# Varying a nanobody against a halobacterial output domain

A lone phenylalanine, the only one in the target sequence, sits on a strand at the site considered here. Around it, helix, loop and strand residues form a surface that mixes nonpolar and charged side chains. The target is a Halobacterial output domain-containing protein from Halobacteria, possibly just one domain of it.

Target sequence: MAPSTPRDSDTSPDLLVDIVETLETHGLPSDSYQLHDAVDVEALERLLVSSAGDVEVRFTVEGIQLVVTQDGVDVLLDEPAGSPDH

The binder is a nanobody, a single antibody domain whose variable loops are called CDRs.

Starting sequence: QLQLVESGGGLVQPGGSLRLSCEASGFAVSDRNMGWYRQAPGKQRELVAFIFVNGVEVYADSVKGRFTISRDNAKNTVYLQMNSLRPEDTAIYYCATSDYKDYVFLEEADYWGKGTPVTVSS

Structure prediction before any mutation:
């Protein structure tokens, strides 16, 4: 295997990598949780591919709520940023 | 032997609500991924909502914010709460599960209920 096929951290097509990087960006180091306890990433990836972009998945890792679609991974706080009043 | 029995379907006006139930026997609903699917006449069966063993919920974009999947372990039942119903929600609704851990598709489901019809019409 040539080293020219490593996963680039900034341009990953891999759902697992996207989830881990999103959690790290929000202060959750990868050694502080076990992702397979929170979600079956391989099953989730298969669901997203087969559903042709018509689904939204929400799950929580250590108090961080994630939203996954075919477009990528986002984080939801307890109250979404789009609320009209604070 | 694993069995799934759906109930709670019926005729409802647009904007109304229904709660579907899927009672399981032969396994605990907490131990398996569970899905609700629907099929309208002349259409392919499609995912509506799915719940993983660990509680992760999945919703079709067409129903997000209107439908909620949940479990009641004491009754060994999975529910689909359907609010703000629209005519396009008219279908036969099916509950399904599988023995396989990575099951997520209707084609991979081993066990299906008989279906409960839902009609949303004026």
């Amino acid at each position: 295997m040539a080293p020219s096929t490593p996963r680039d951290s900034d341009t990953s097509p891999d759902l697992l990598v996207d989830i881990v990087e999103t959690l790290e960006t929000h202060g959750l180091p990868s050694d502080s949780y076990q992702l397979h306890d929170a979600v079956d990433v391989e099953a989730l990836e298969r669901l997203l591919v087969s559903s042709a972009g018509d689904v939204e998945v929400r799950f929580t890792v250590e108090g961080i709520q994630l939203v996954v679609t075919q477009d990528g991974v986002d984080v939801l706080l307890d109250e979404p940023a789009g609320s009209p009043d604070h | 032997q694993l069995q799934l029995v759906e109930s709670g379907g019926g005729l409802v006006q647009p904007g109304g609500s229904l709660r579907l139930s899927c009672e399981a026997s032969g396994f605990a609903v907490s131990d398996r991924n569970m899905g609700w699917y629907r099929q309208a006449p002349g259409k392919q069966r499609e995912l509506v909502a799915f719940i993983f063993v660990n509680g992760v919920e999945v919703y079709a974009d067409s129903v997000k914010g209107r439908f909620t999947i949940s479990r009641d372990n004491a009754k060994n039942t999975v529910y689909l709460q359907m609010n703000s119903l629209r005519p396009e929600d008219t279908a036969i609704y099916y509950c399904a599960t599988s023995d396989y851990k990575d099951y997520v598709f209707l084609e991979e489901a081993d066990y299906w209920g008989k279906g409960t019809p839902v009609t949303v019409s004026s």

Numbering runs sequentially along each chain and follows no antibody scheme. Every structure and outcome here is a computer prediction, with binding judged from a modelled interface and never measured. Each candidate makes its swaps in the template, the best design so far, which at first is the starting sequence.

## Candidate 1: V58Y

Binder V58, in CDR2, becomes tyrosine. The starting design has no reliable placement on the target, so the valine's partners are unknown. The swap is expected to reduce affinity. The candidate cannot be placed reliably either, leaving no contacts to explain why.

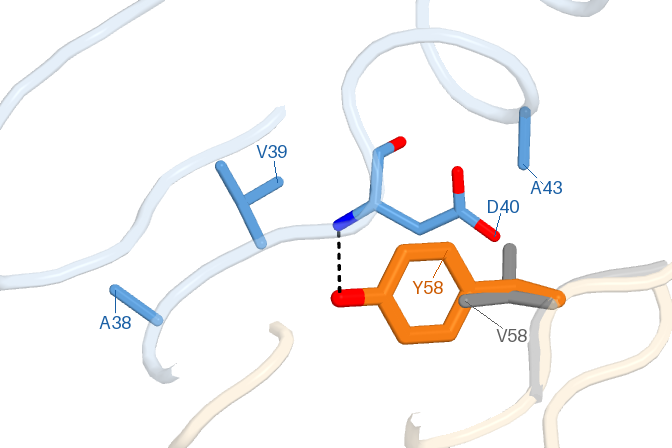
V58Y near target A38, V39, D40 and A43, with the old binder laid onto the new pose; the old side chain is gray, the new one orange and target residues blue. Only one of the repeated predictions is pictured each time, with dashes for its possible hydrogen bonds; the discussion ignores those that don't recur across predictions.

## Candidate 2: F52R and E57D

In CDR2, F52 trades its ring for a positive charge and E57 becomes a shorter acid. Neither has known contacts in the template. Together the swaps are expected to reduce affinity. The binding geometry stays uncertain, and the blame cannot be divided.

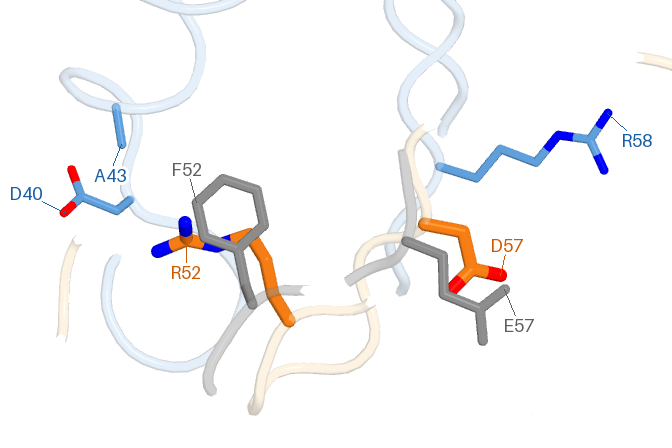
F52R and E57D with target D40, A43 and R58.

## Candidate 3: D102E

This swap lengthens CDR3 residue D102, whose partners are also unknown, while keeping its charge. Predicted affinity is essentially unchanged, and the template stays. E102 lies near target D40, a pairing of like charges that probably offers no attraction.

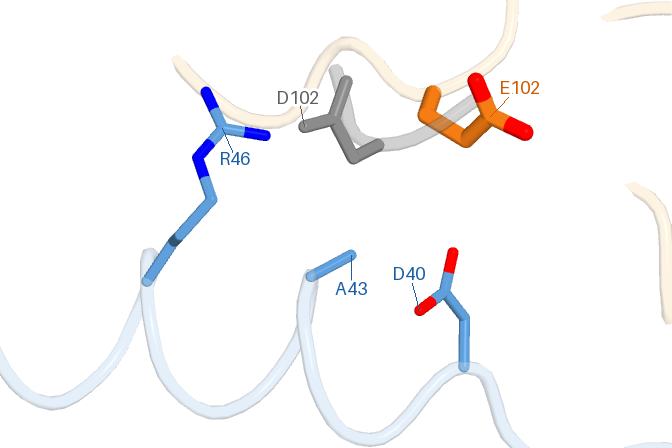
D102E beside target D40, A43 and R46.

## Candidate 4: F105P

Proline replaces F105, a CDR3 residue with no assignable contacts. The swap is expected to enhance affinity greatly, and this candidate becomes the template.

The complex now has a well-defined model, in which P105 rests against target L47. Proline restricts the backbone and may steady the loop, but simply removing a bulky aromatic ring could be the main benefit.

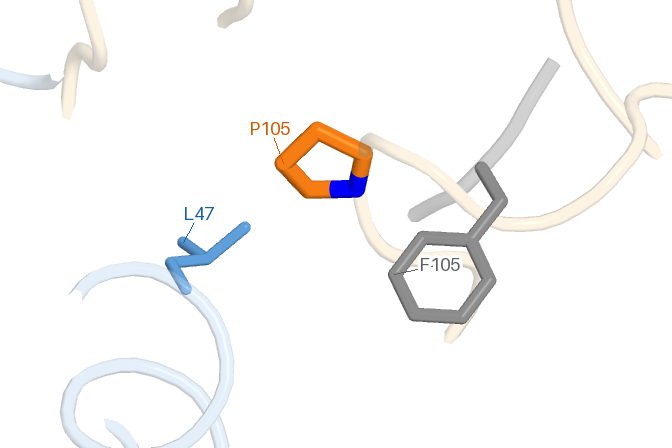
F105P and target L47, with the old binder laid onto the new pose.

## Candidate 5: E57Q and V58Y

Binder E57, which shares a backbone hydrogen bond with target R58, becomes glutamine. V58, nestled against target L47, V55 and V57, becomes tyrosine. The pair is expected to reduce affinity sharply.

No dependable pose remains. Tyrosine is the likelier culprit, since it hurt alone in candidate 1 and may crowd this nonpolar patch, but E57Q could contribute.

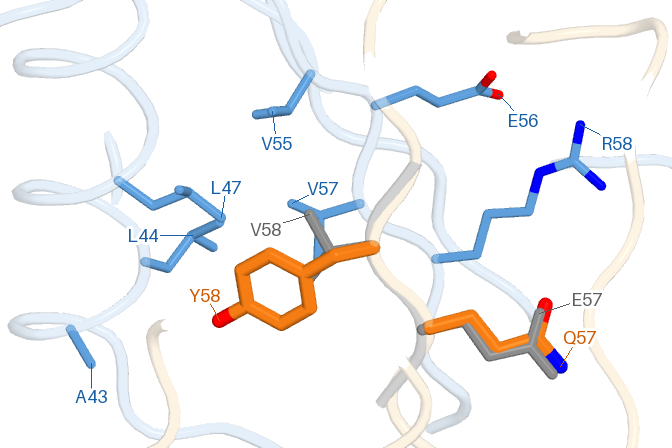
E57Q and V58Y among target L47, V55, E56, V57 and R58.

## Candidate 6: Y59N

In CDR2, Y59 bonds backbone to backbone with target E56 and leans on target R58. Swapping it for asparagine is expected to reduce affinity.

N59 keeps the hydrogen bond but loses the packing. That loss need not be the whole cause: asparagine also tends to disfavor the extended backbone shape used in strand pairing.

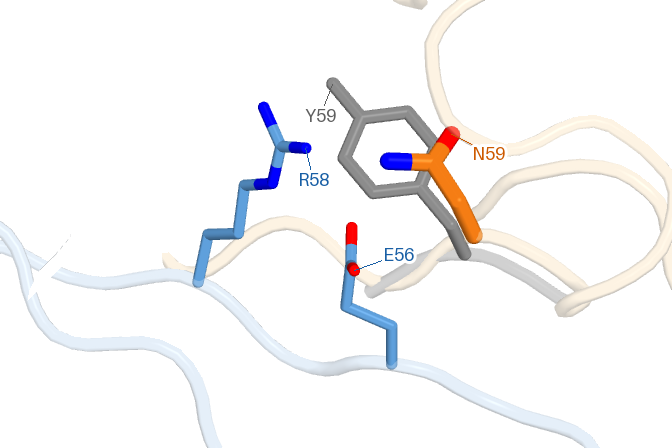
Y59N with target E56 and R58.

## Candidate 7: P105Y

Tyrosine takes the place of binder P105, which touches target L47. A large reduction in affinity is expected.

Y105 lies against target R46 and S50 instead. Elsewhere, binder K64 gains a salt bridge with target E56, while binder D102 gains a backbone hydrogen bond to target R46 and nears the like-charged target D40. New contacts do not guarantee a better design. As with the original phenylalanine, a large ring seems to fit this position poorly.

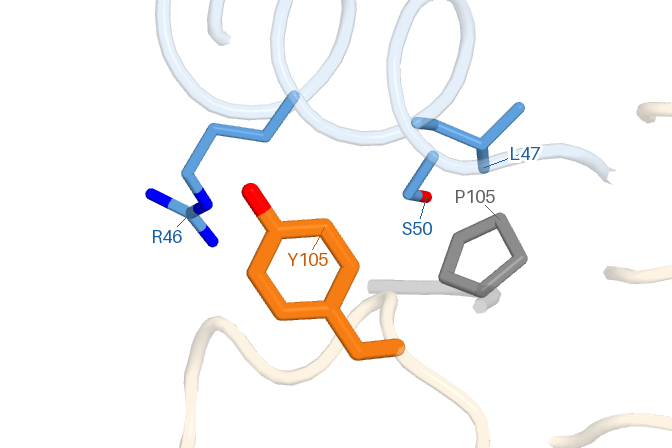
P105Y near target R46, L47 and S50, with the old binder laid onto the new pose.

## Candidate 8: N54I and V58M

CDR2 residue N54, hydrogen-bonded to the backbone of target A38, becomes isoleucine. Binder V58, against target L47, V55 and V57, becomes methionine. Affinity is expected to stay about level, so neither swap is kept.

I54 exchanges the hydrogen bond for packing against target A38, M58 retains the valine's partners, and binder Y103 now meets target A43. Flexible, nonpolar methionine appears tolerable, although the swaps could be offsetting each other.

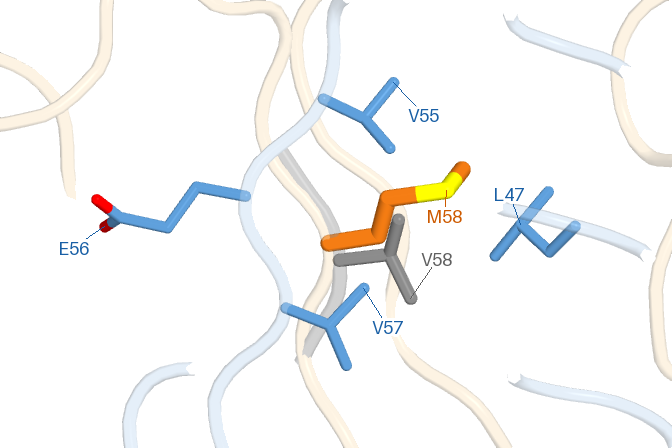
V58M against target L47, V55, E56 and V57.

## Candidate 9: V58N

Binder V58 now gives up its place against target L47, V55 and V57 to asparagine. This is expected to reduce affinity severely, and the binder's position becomes uncertain.

Asparagine is close to valine in size, which points to polarity as the problem. Burying an amide strips away its water, and nonpolar side chains offer no hydrogen bonds in return.

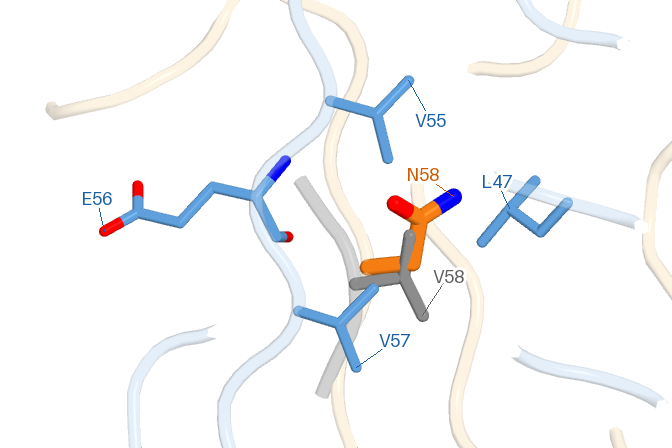
V58N with target L47, V55, E56 and V57.

## Candidate 10: E57D

Binder E57, the backbone partner of target R58, is shortened to aspartate, this time alone. The expected effect is reduced affinity.

The backbone hydrogen bond survives, so the contacts do not explain the result. Aspartate's weaker preference for strand geometry is one possibility.

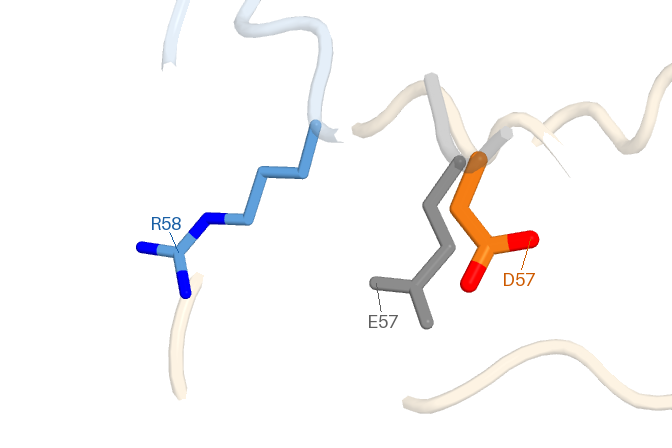
E57D beside target R58.

## Candidate 11: V56H

V56 in CDR2 sits against target V39 and F59, the lone phenylalanine. Histidine here is expected to reduce affinity substantially.

The model no longer settles on a trustworthy pose. A larger, more polar ring probably suits these hydrophobic neighbors less well than compact valine does.

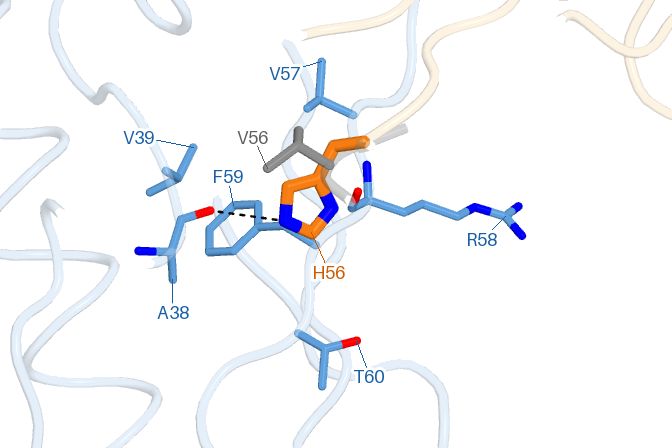
V56H near target A38, V39, V57, R58 and F59.

## Candidate 12: Y59M and P105K

Methionine replaces binder Y59, which pairs with the backbone of target E56 and touches target R58. Lysine replaces binder P105, which contacts target L47. Little change in affinity is expected, and the template stands.

M59 keeps only the backbone bond, and K105 finds no lasting partner. Binder N54 also loses its bond to target A38, and binder V56 its contact with target F59. These losses do not explain a level result. Unless one swap compensates for the other, it suggests that neither the tyrosine nor the proline is indispensable.

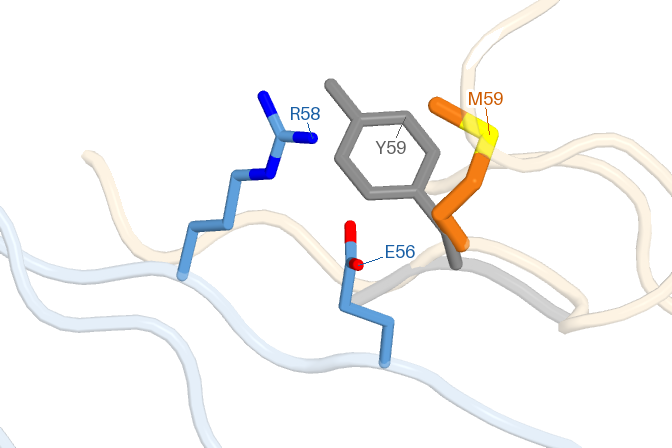
Y59M with target E56 and R58.

## Candidate 13: N54L

Leucine replaces binder N54, removing the amide that bonds to the backbone of target A38. The swap is expected to enhance affinity, and it joins F105P in the template.

L54 packs against target A38 and V39. Binder D61, in the framework, now touches target V55, though it also approaches the like-charged target D54. Binder D102 gains a backbone hydrogen bond to target R46. Nonpolar packing may be worth more at position 54 than a hydrogen bond that must compete with water.

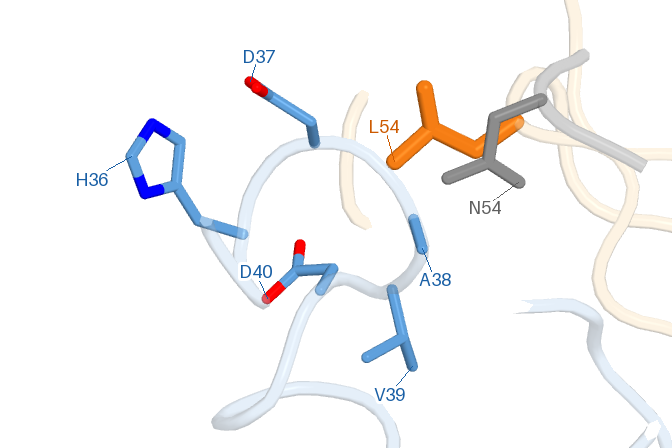
N54L beside target H36, D37, A38, V39 and D40.

## Candidate 14: L54K

Binder L54, resting on target A38 and V39, becomes lysine. Predicted affinity holds roughly steady, so leucine stays.

K54 still touches target A38 and hydrogen-bonds to the backbone of target H36. Binder K64 gains a salt bridge with target E56, while binder D61 leaves target V55. Lysine's hydrocarbon stem may stand in for leucine, with its positive tip comfortable among the target's nearby acids.

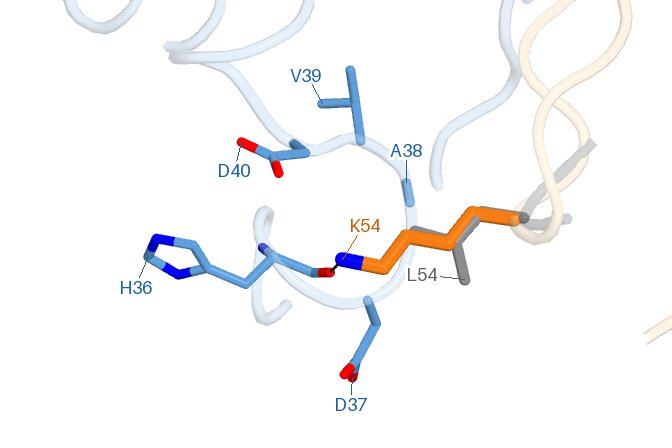
L54K beside target H36, D37, A38, V39 and D40.

## Candidate 15: V58K

Lysine next replaces binder V58, the neighbor of target L47, V55 and V57. Here it is expected to reduce affinity drastically, and no credible pose emerges.

This patch probably gives a charge no easy access to water. The same amino acid can thus be acceptable at one packing position and very costly at another.

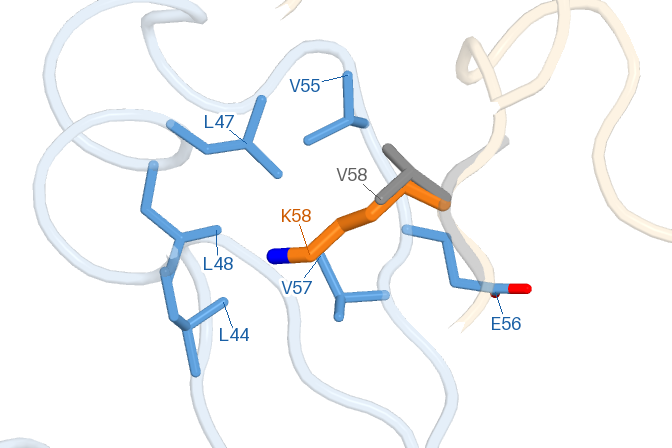
V58K near target L44, L47, V55 and V57, with the variant laid onto the earlier design's pose.

## Candidate 16: K101P and L106G

In CDR3, K101 has no consistent target partner and becomes proline, while L106 touches target S50 and becomes glycine. The combination is expected to enhance affinity, and both swaps enter the template.

P101 has no persistent contact either, and G106 only grazes target S50. The gains appear elsewhere: binder F52 meets target L47, and salt bridges link binder K64 to target E56 and binder D102 to target R46. Proline limits backbone shapes and glycine widens the choice, so the loop may settle differently. Neither swap can be credited alone.

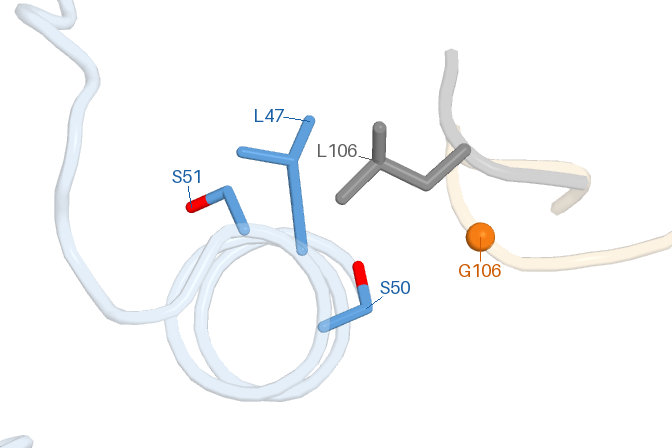
L106G with target L47, S50 and S51.

## Candidate 17: L54D

In this template, binder L54 lies against target D37, A38 and V39. Changing it to aspartate is expected to reduce affinity steeply.

Binder D54 only brushes target A38, V39 and D40. Binder F52 also parts from target L47, and binder D61 from target V55. A short acid offers little nonpolar surface and is probably repelled by target D37 and D40.

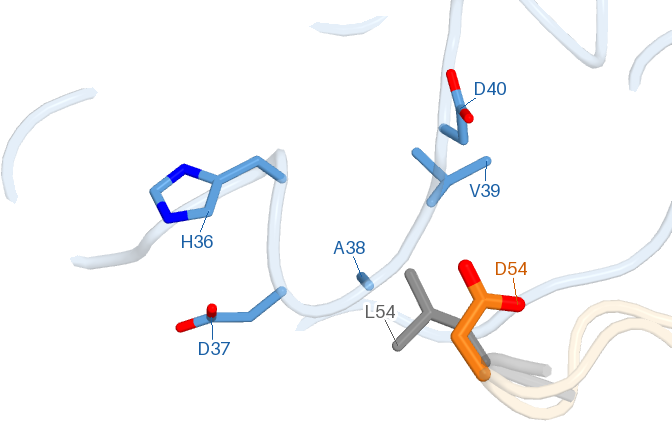
L54D among target H36, D37, A38, V39 and D40.

## Candidate 18: L54Y

Tyrosine replaces the same leucine, again starting from its contacts with target D37, A38 and V39. Greatly reduced affinity is the prediction.

Y54 makes only glancing contact with target H36, D37 and A38. Its broad, rigid ring seems unable to settle where an aliphatic chain can, so extra size brings less packing.

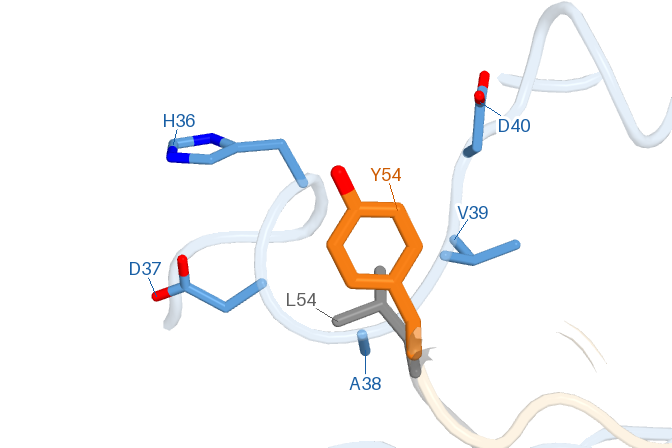
L54Y among target H36, D37, A38, V39 and D40.

## Candidate 19: F52Y

Binder F52, packed against target L47, gains a hydroxyl group by becoming tyrosine. This small addition is expected to reduce affinity by a wide margin.

Y52 scarcely reaches target A43 and L47. Binder V104 loses its packing with target R46 and L47, and binder P105 its backbone hydrogen bond to target S50. The hydroxyl may lack room or a polar partner, displacing CDR3 as well.

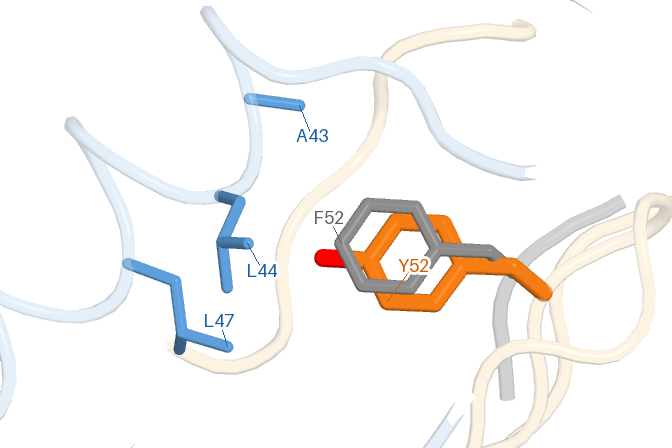
F52Y near target A43, L44 and L47.

## What this target wants from a binder

The best design is candidate 16, which carries N54L, K101P, F105P and L106G. Its interface is confidently modelled, and its predicted affinity is far above that of the start.

Final sequence: QLQLVESGGGLVQPGGSLRLSCEASGFAVSDRNMGWYRQAPGKQRELVAFIFVLGVEVYADSVKGRFTISRDNAKNTVYLQMNSLRPEDTAIYYCATSDYPDYVPGEEADYWGKGTPVTVSS

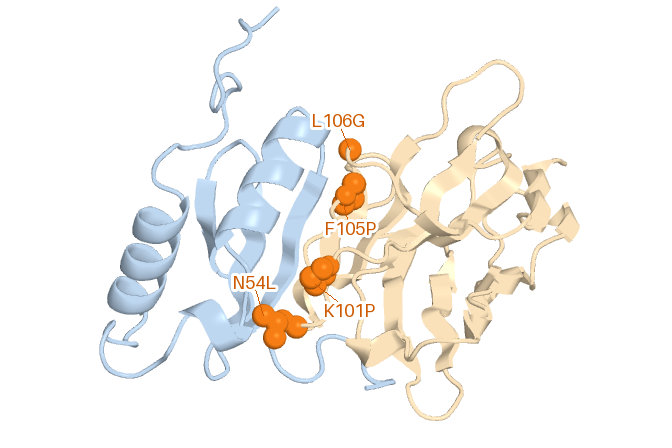
The final complex, with the target pale blue, the binder pale orange and side chains that differ from the start as orange spheres.

The predictions favor a binder that runs alongside the target's strand, with binder E57, Y59 and D61 bonding backbone to backbone with target R58, E56 and D54, respectively. Side chains matter even here. Glutamate is preferred to aspartate at binder position 57, and tyrosine to asparagine at 59, where methionine may also serve.

Beside that pairing, they favor closely fitted nonpolar groups: binder V56 against target V39 and F59, binder V58 against target L47, V55 and V57, and binder F52 against target L47. Methionine may be tolerated at binder position 58, but tyrosine, asparagine and lysine are disfavored there, as are histidine at 56 and tyrosine at 52. Binder position 54 does best with leucine or lysine, and much worse with aspartate or tyrosine.

CDR3 covers the target's helix. Binder V104 contacts target A43, R46 and L47, while binder P105 touches target L47 and bonds through its backbone to target S50. The predictions favor proline over phenylalanine or tyrosine at 105, with lysine a possible alternative, and they favor P101 and G106 as a pair.

Salt bridges from binder D102 and E107 to target R46, and from binder K64 to target E56, complete the modelled interface, though their separate worth is untested. Above all, the predictions favor keeping polar groups and oversized rings out of the nonpolar center.